The starting design was an 85-residue helical minibinder that lay with its second helix against the target, a DUF7683 domain-containing protein from Pseudomonas.

Target sequence: MKHYITGYNIGEDAQVFKVRLPLQLAELREIMQWPDDSYCVYDNELDDNQARKIGKLSGIELPDKLDFFLTTESD

Starting design: SVKNALLAISERFGGDLEEEHARIDARKITYLAREAYKERGGSLRDIAREAIRKVLAQIEPDVLAKASDSDLDDAVDAVVERINQ

Here is the predicted structure of the unmutated complex.
């Protein structure tokens, strides 16, 4: 599985940001507070604290004024 | 709307899609369809159907397995309408 942080312009259907995360599912589950791993199949909206924690742990600078999502792609 | 069409498909075929996830998925489907149309051209309806199927295959594969192509037509219409706004 590959995990990404994706970003959309607020109020638009335009994805303008996508970066692969070096985090594992177990780390993401703790950040997201999912009751089980099946939640990863959805794109999950990130609140400000979740986005900042992911950015800090991943060494990623997050642009301002985007809606951020945790996206998982199964290969 | 794309959101409402996805919720209807999920409910009809025994899925568990919630409104908040449907809203987010609707945005993703619209984005994927718009980008594919820019890249390839061709039938926007066929491209929209592919985007819907791609997202459903990940989130509710059992729902997708039960839905025929025509069962997706309302969602296809909604995506096309959204892109043509």
């Amino acid at each position: 599985m590959k995990h990404y942080i994706t970003g959309y312009n607020i109020g638009e259907d335009a994805q303008v940001f996508k970066v692969r995360l070096p985090l594992q599912l177990a780390e993401l589950r703790e950040i997201m507070q999912w009751p089980d791993d099946s939640y990863c199949v959805y794109d999950n909206e990130l609140d400000d604290n979740q986005a900042r924690k992911i950015g800090k742990l991943s060494g990623i600078e997050l642009p301002d004024k985007l809606d951020f999502f945790l996206t998982t792609e199964s290969d | 709307s794309v959101k409402n069409a996805l919720l209807a498909i999920s409910e009809r075929f025994g899925g568990d899609l919630e409104e908040e996830h449907a809203r987010i998925d609707a945005r993703k489907i619209t984005y994927l369809a718009r980008e594919a149309y820019k890249e390839r051209g061709g039938s926007l309806r066929d491209i929209a159907r592919e985007a819907i199927r791609k997202v459903l295959a990940q989130i509710e594969p059992d729902v997708l397995a039960k839905a025929s192509d025509s069962d997706l037509d309302d969602a296809v219409d909604a995506v096309v309408e959204r892109i043509n706004q």

All structures and binding changes here were predicted by computer, not measured in the lab.

Along the binder's helix 2, H21 rested on target Y42 and I24 on target D43 and F69, while R27, T30 and Y31 covered a patch around target Y8 and D13. Binder R23, R27 and K28 formed salt bridges with target E45, D67 and D43, respectively. Q58 and I59 in helix 3 and R82 in helix 5 added further contacts. Each variant was made from the template, meaning the best design so far.

## Variant 1: positions 58 and 59

The mutations were Q to R at position 58 and I to L at position 59. Q58 had hydrogen-bonded to the backbone of target V41 and T72, and I59 had leaned on target Y42. Compared with the template, the pair produced looser predicted binding. No reliable pose emerged. Arginine may have been too long to keep those hydrogen bonds, or leucine's different branching may have fitted Y42 poorly.

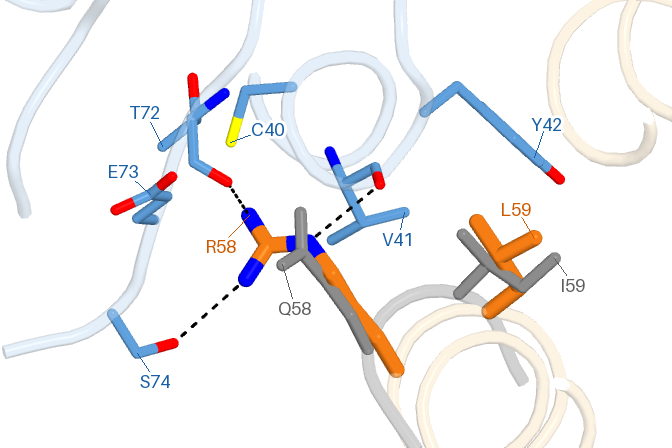
Q to R at position 58 and I to L at position 59, with old side chains gray, new ones orange, and target residues, including V41, Y42 and T72, blue. These views use one predicted model apiece and draw its polar contacts as dashes; a bond that most other predictions lack is treated as absent in the text.

## Variant 2: position 34

R to E at position 34 reversed a charge in helix 2 that only grazed target D13. This variant was a weaker predicted binder than the template. Its placement was uncertain, but repulsion between glutamate and D13 was a plausible cause.

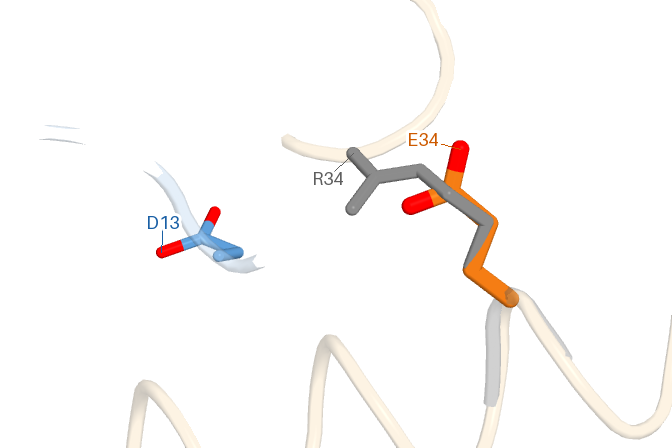
R to E at position 34, overlaid on the template's pose beside target D13.

## Variant 3: positions 25 and 27

D to Y at position 25 came with R to Q at position 27. D25 had brushed target Y42, while R27 had touched target Y8 and D13, bonded to the E12 backbone and paired with D67. The binder was predicted to hold on more loosely than the template. It could not be placed with confidence. Losing arginine's contacts or crowding in a tyrosine could each have been responsible.

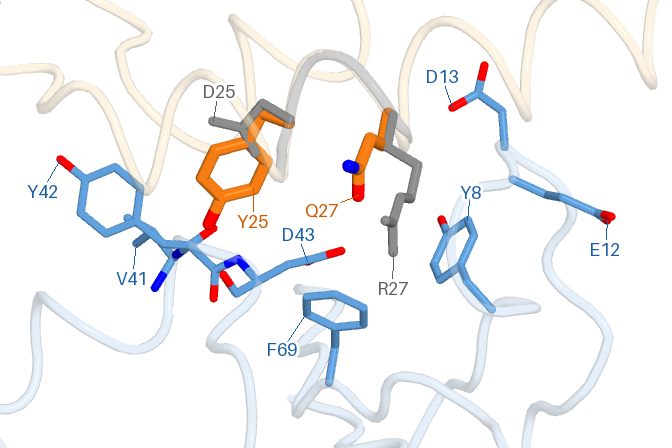
D to Y at position 25 and R to Q at position 27, overlaid on the template's pose near target Y8, D13, Y42 and D43.

## Variant 4: positions 24 and 82

I to T at position 24 was paired with R to Y at position 82. I24 had sat against target D43 and F69, and R82 had formed a salt bridge with target D13. The variant was expected to bind less tightly than the template. No dependable pose was found. Threonine offers less nonpolar surface and tyrosine has no positive charge, so either could have contributed.

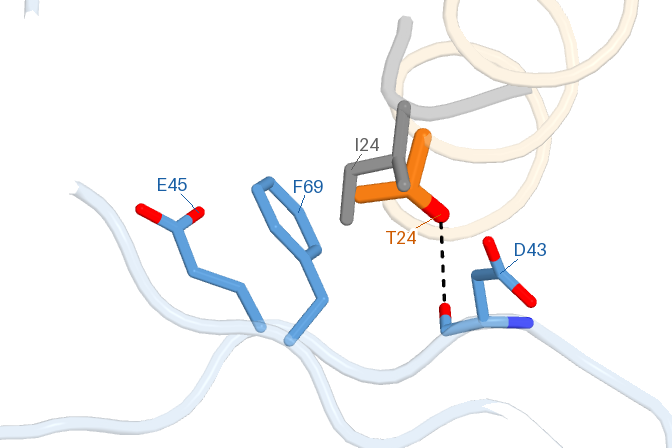
I to T at position 24, with target D43, E45 and F69.

## Variant 5: positions 25 and 31

The mutations were D to Q at position 25, which had lightly touched target Y42, and Y to H at position 31, which had covered target Y8, A14 and Q15. Together they raised predicted affinity, and this variant became the template.

Q25 skimmed target Y42 and D43. H31 stayed against target Y8 and Q15 and added a hydrogen bond to the Q15 backbone. Binder K28 gained a hydrogen bond to target T71, and R34 one to the backbone of target D13. These bonds, and removing a negative charge near D43, probably helped, though neither mutation was tested alone.

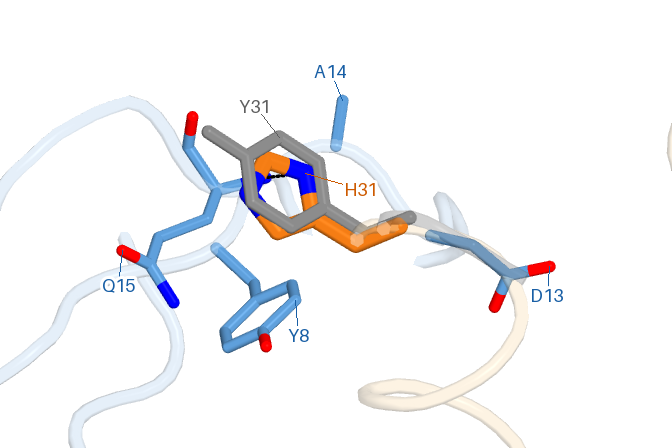
Y to H at position 31, with target Y8, D13, A14 and Q15.

## Variant 6: position 30

T to M at position 30 lengthened a side chain resting on target D13. It produced looser predicted binding than the template. M30 still met D13, but binder R27 lost its contact with D13 and a hydrogen bond to the backbone of target N9. Binder R34 traded its backbone bond to D13 for a salt bridge. Methionine seemingly disturbed the neighbouring arginines.

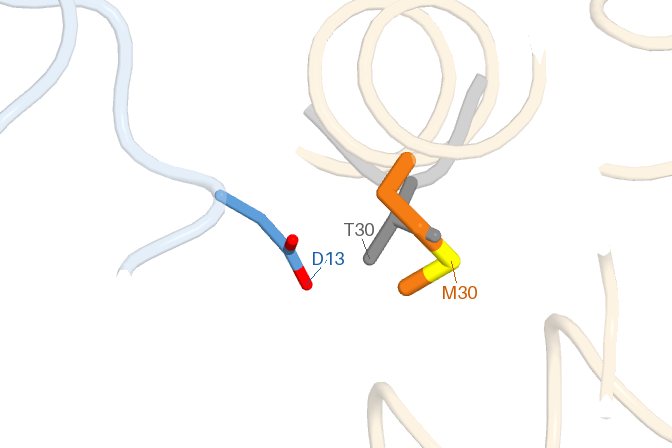
T to M at position 30, with target D13.

## Variant 7: position 27

R to Y at position 27 replaced the arginine that touched target Y8 and D13, paired with D67 and bonded to the N9 and E12 backbone. The variant was predicted to be about as effective a binder as the template, and was not kept.

Y27 lay against target Y8, E12 and D13. Binder H21 and I24 reached target N44, and R34 gained a salt bridge with D13, while H31 left Y8. The new contacts apparently balanced those lost.

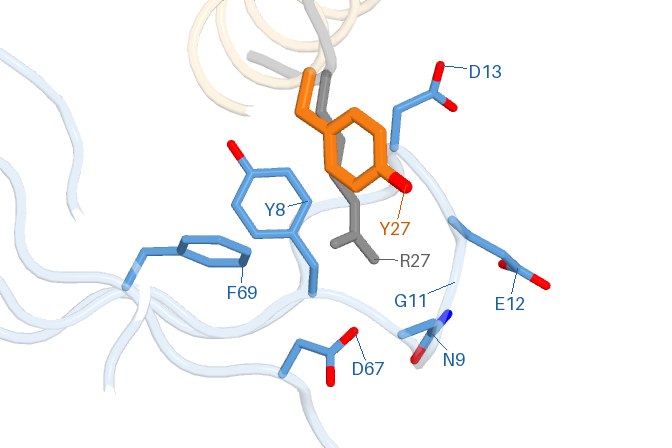
R to Y at position 27, with target Y8, E12, D13 and D67.

## Variant 8: positions 27 and 30

R to Y at position 27 was now combined with T to M at position 30. Both old residues had touched target D13, with R27 also reaching Y8, N9, E12 and D67. The binder was predicted to hold on far more tightly than the template, and replaced it.

Y27 settled against target Y8, D13 and F69, and M30 against D13. Binder Q25 pressed on target Y42 and bonded to the D43 backbone, and I24 reached target N44, although H31 left Y8. Neither mutation had helped alone, so the gain depended on both. Perhaps methionine fitted only once R27 was gone, and in turn steered the tyrosine toward F69.

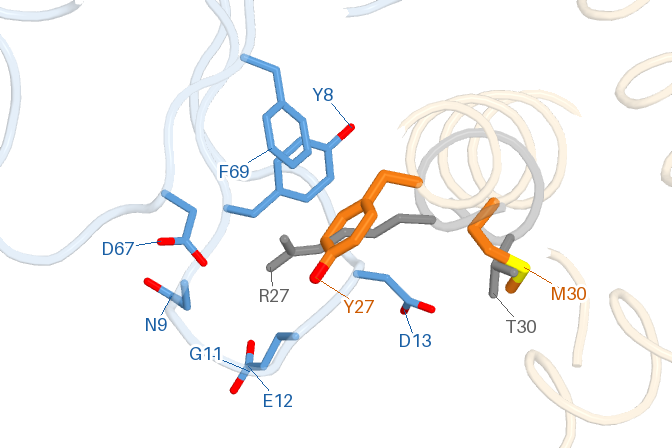
R to Y at position 27 and T to M at position 30, with target Y8, D13, D67 and F69.

## Variant 9: positions 27 and 59

Y to H at position 27 came with I to M at position 59. Y27 had contacted target Y8, D13 and F69, and I59 target Y42. This variant was expected to bind far less tightly than the template. Its pose was unresolved. The smaller, more polar histidine may have covered the aromatic patch poorly, or flexible methionine may have supported Y42 less well.

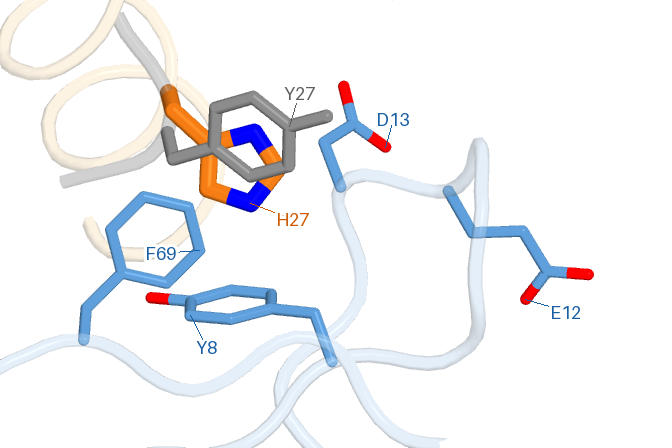
Y to H at position 27, with target Y8, E12, D13 and F69.

## Variant 10: positions 20 and 59

E to K at position 20 reversed a negative charge close to target E45, and I to F at position 59 enlarged the residue against target Y42. Relative to the template, the pair sharply lowered predicted affinity. No trustworthy pose remained. The charge reversal looked favorable on paper, making phenylalanine's bulk a suspect, but the two effects were not separated.

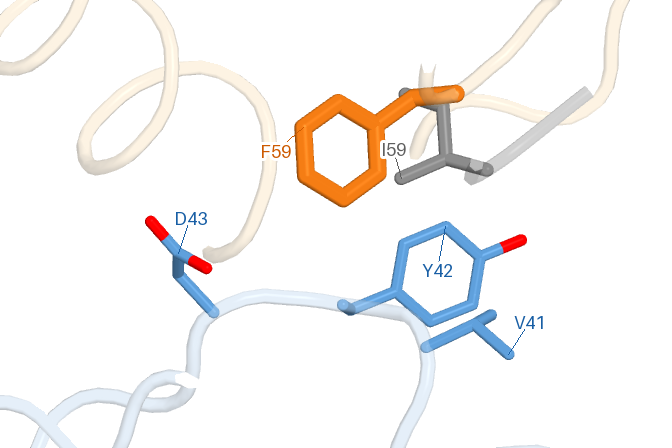
I to F at position 59, with target V41, Y42 and D43.

## Variant 11: positions 17 and 23

L to E at position 17 altered a loop residue lying on target Y42, and R to K at position 23 altered the salt-bridge partner of target E45. They produced much looser predicted binding than the template. The binder's position became uncertain. Glutamate was probably a poor substitute for a nonpolar contact, and the shorter lysine may have paired less well with E45.

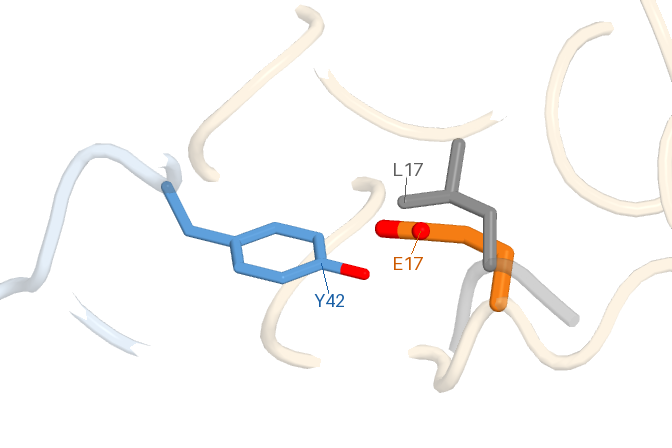
L to E at position 17, with target Y42.

## Variant 12: position 38

K to E at position 38 changed a helix 2 residue with no lasting target contact. The variant was computed to bind about as well as the template, which was retained. E38 made no stable contact either, likely explaining why its charge mattered little.

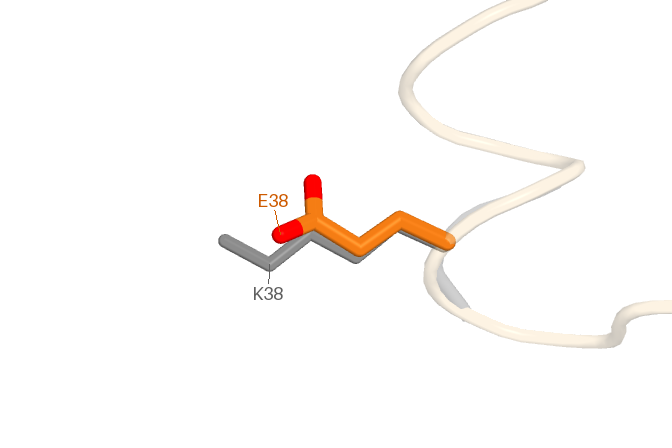
K to E at position 38, with no target residue close enough to draw.

## Variant 13: position 47

I to A at position 47 shortened a helix 3 residue that did not consistently touch the target. The binder was predicted to hold on more tightly, and became the template. A47 also lacked a steady target contact, so the contacts did not explain the gain.

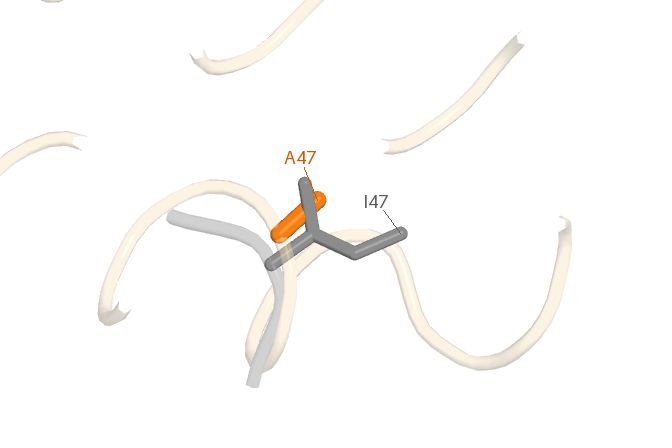
I to A at position 47, with no target residue close enough to draw.

## Variant 14: positions 25 and 30

Q to V at position 25 accompanied M to S at position 30. Q25 had lain against target Y42 and D43, bonding to the latter's backbone, and M30 had covered target D13. The variant was expected to bind much less tightly than the template. No convincing pose appeared. Valine's side chain cannot hydrogen-bond and serine fills far less space than methionine, so either may have undone earlier gains.

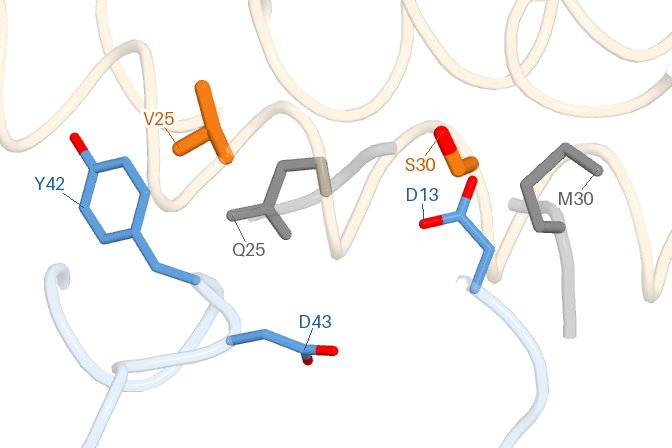
Q to V at position 25 and M to S at position 30, with target D13, Y42 and D43.

## Variant 15: position 34

R to L at position 34 replaced an arginine that by now touched target D13 and A14, holding D13 by both a salt bridge and a backbone hydrogen bond. The mutation greatly lowered predicted affinity from the template's level. L34 scarcely reached D13, and binder I24 lost contact with target N44. Leucine could supply neither polar interaction, which was the likely cause.

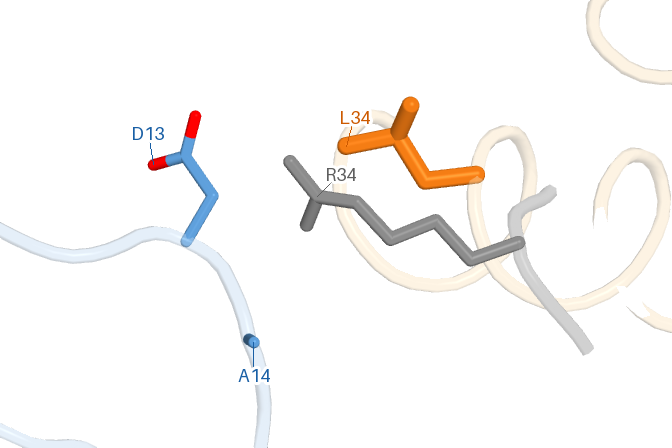
R to L at position 34, with target D13 and A14.

## Variant 16: position 38

K to E at position 38 was tried again, now in the template carrying A47, where K38 still had no persistent target contact. Predicted affinity stayed near baseline, and the mutation was not kept. E38 again found no steady partner on the target.

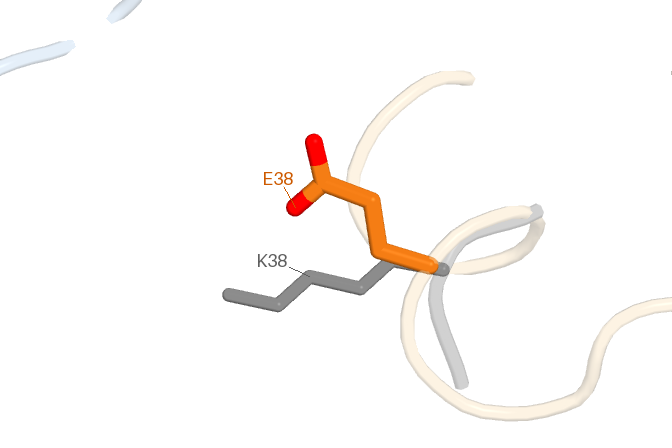
K to E at position 38, with no target residue near enough to show.

## What the predictions favored

The best design was variant 13, with far better predicted binding than the start. It carried D to Q at position 25, R to Y at position 27, T to M at position 30, Y to H at position 31 and I to A at position 47.

Final design: SVKNALLAISERFGGDLEEEHARIQAYKIMHLAREAYKERGGSLRDAAREAIRKVLAQIEPDVLAKASDSDLDDAVDAVVERINQ

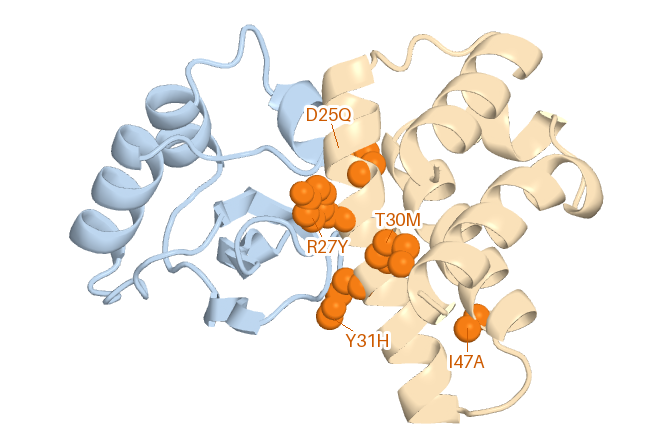
The final complex, with the target pale blue, the binder pale orange and side chains that differ from the start as orange spheres.

The predictions favored a helix that met the target's acidic residues with positive charges: binder R23 at E45, K28 at D43, and R34 at D13, joined there by R82 from helix 5. The evidence was clearest for R34, where glutamate and leucine each weakened predicted binding on their own.

They also favored covering the target's aromatic residues. Tyrosine at binder position 27 met target Y8 and F69, but paid off only with methionine at 30. Nonpolar I24 lay on F69, while binder L17, H21 and I59 gathered around target Y42. Glutamines at 25 and 58 bonded to the target backbone. Histidine at 31 was favored jointly with Q25, and alanine at 47 for reasons the contacts did not reveal.

Beyond losing R34, the changes to avoid were methionine at 30 alongside R27 and, more tentatively, replacing L17, R23, Q58, I59 or R82, or shrinking I24, Q25, Y27 or M30. Those tentative warnings came only from paired mutations, so they could not be pinned on single residues.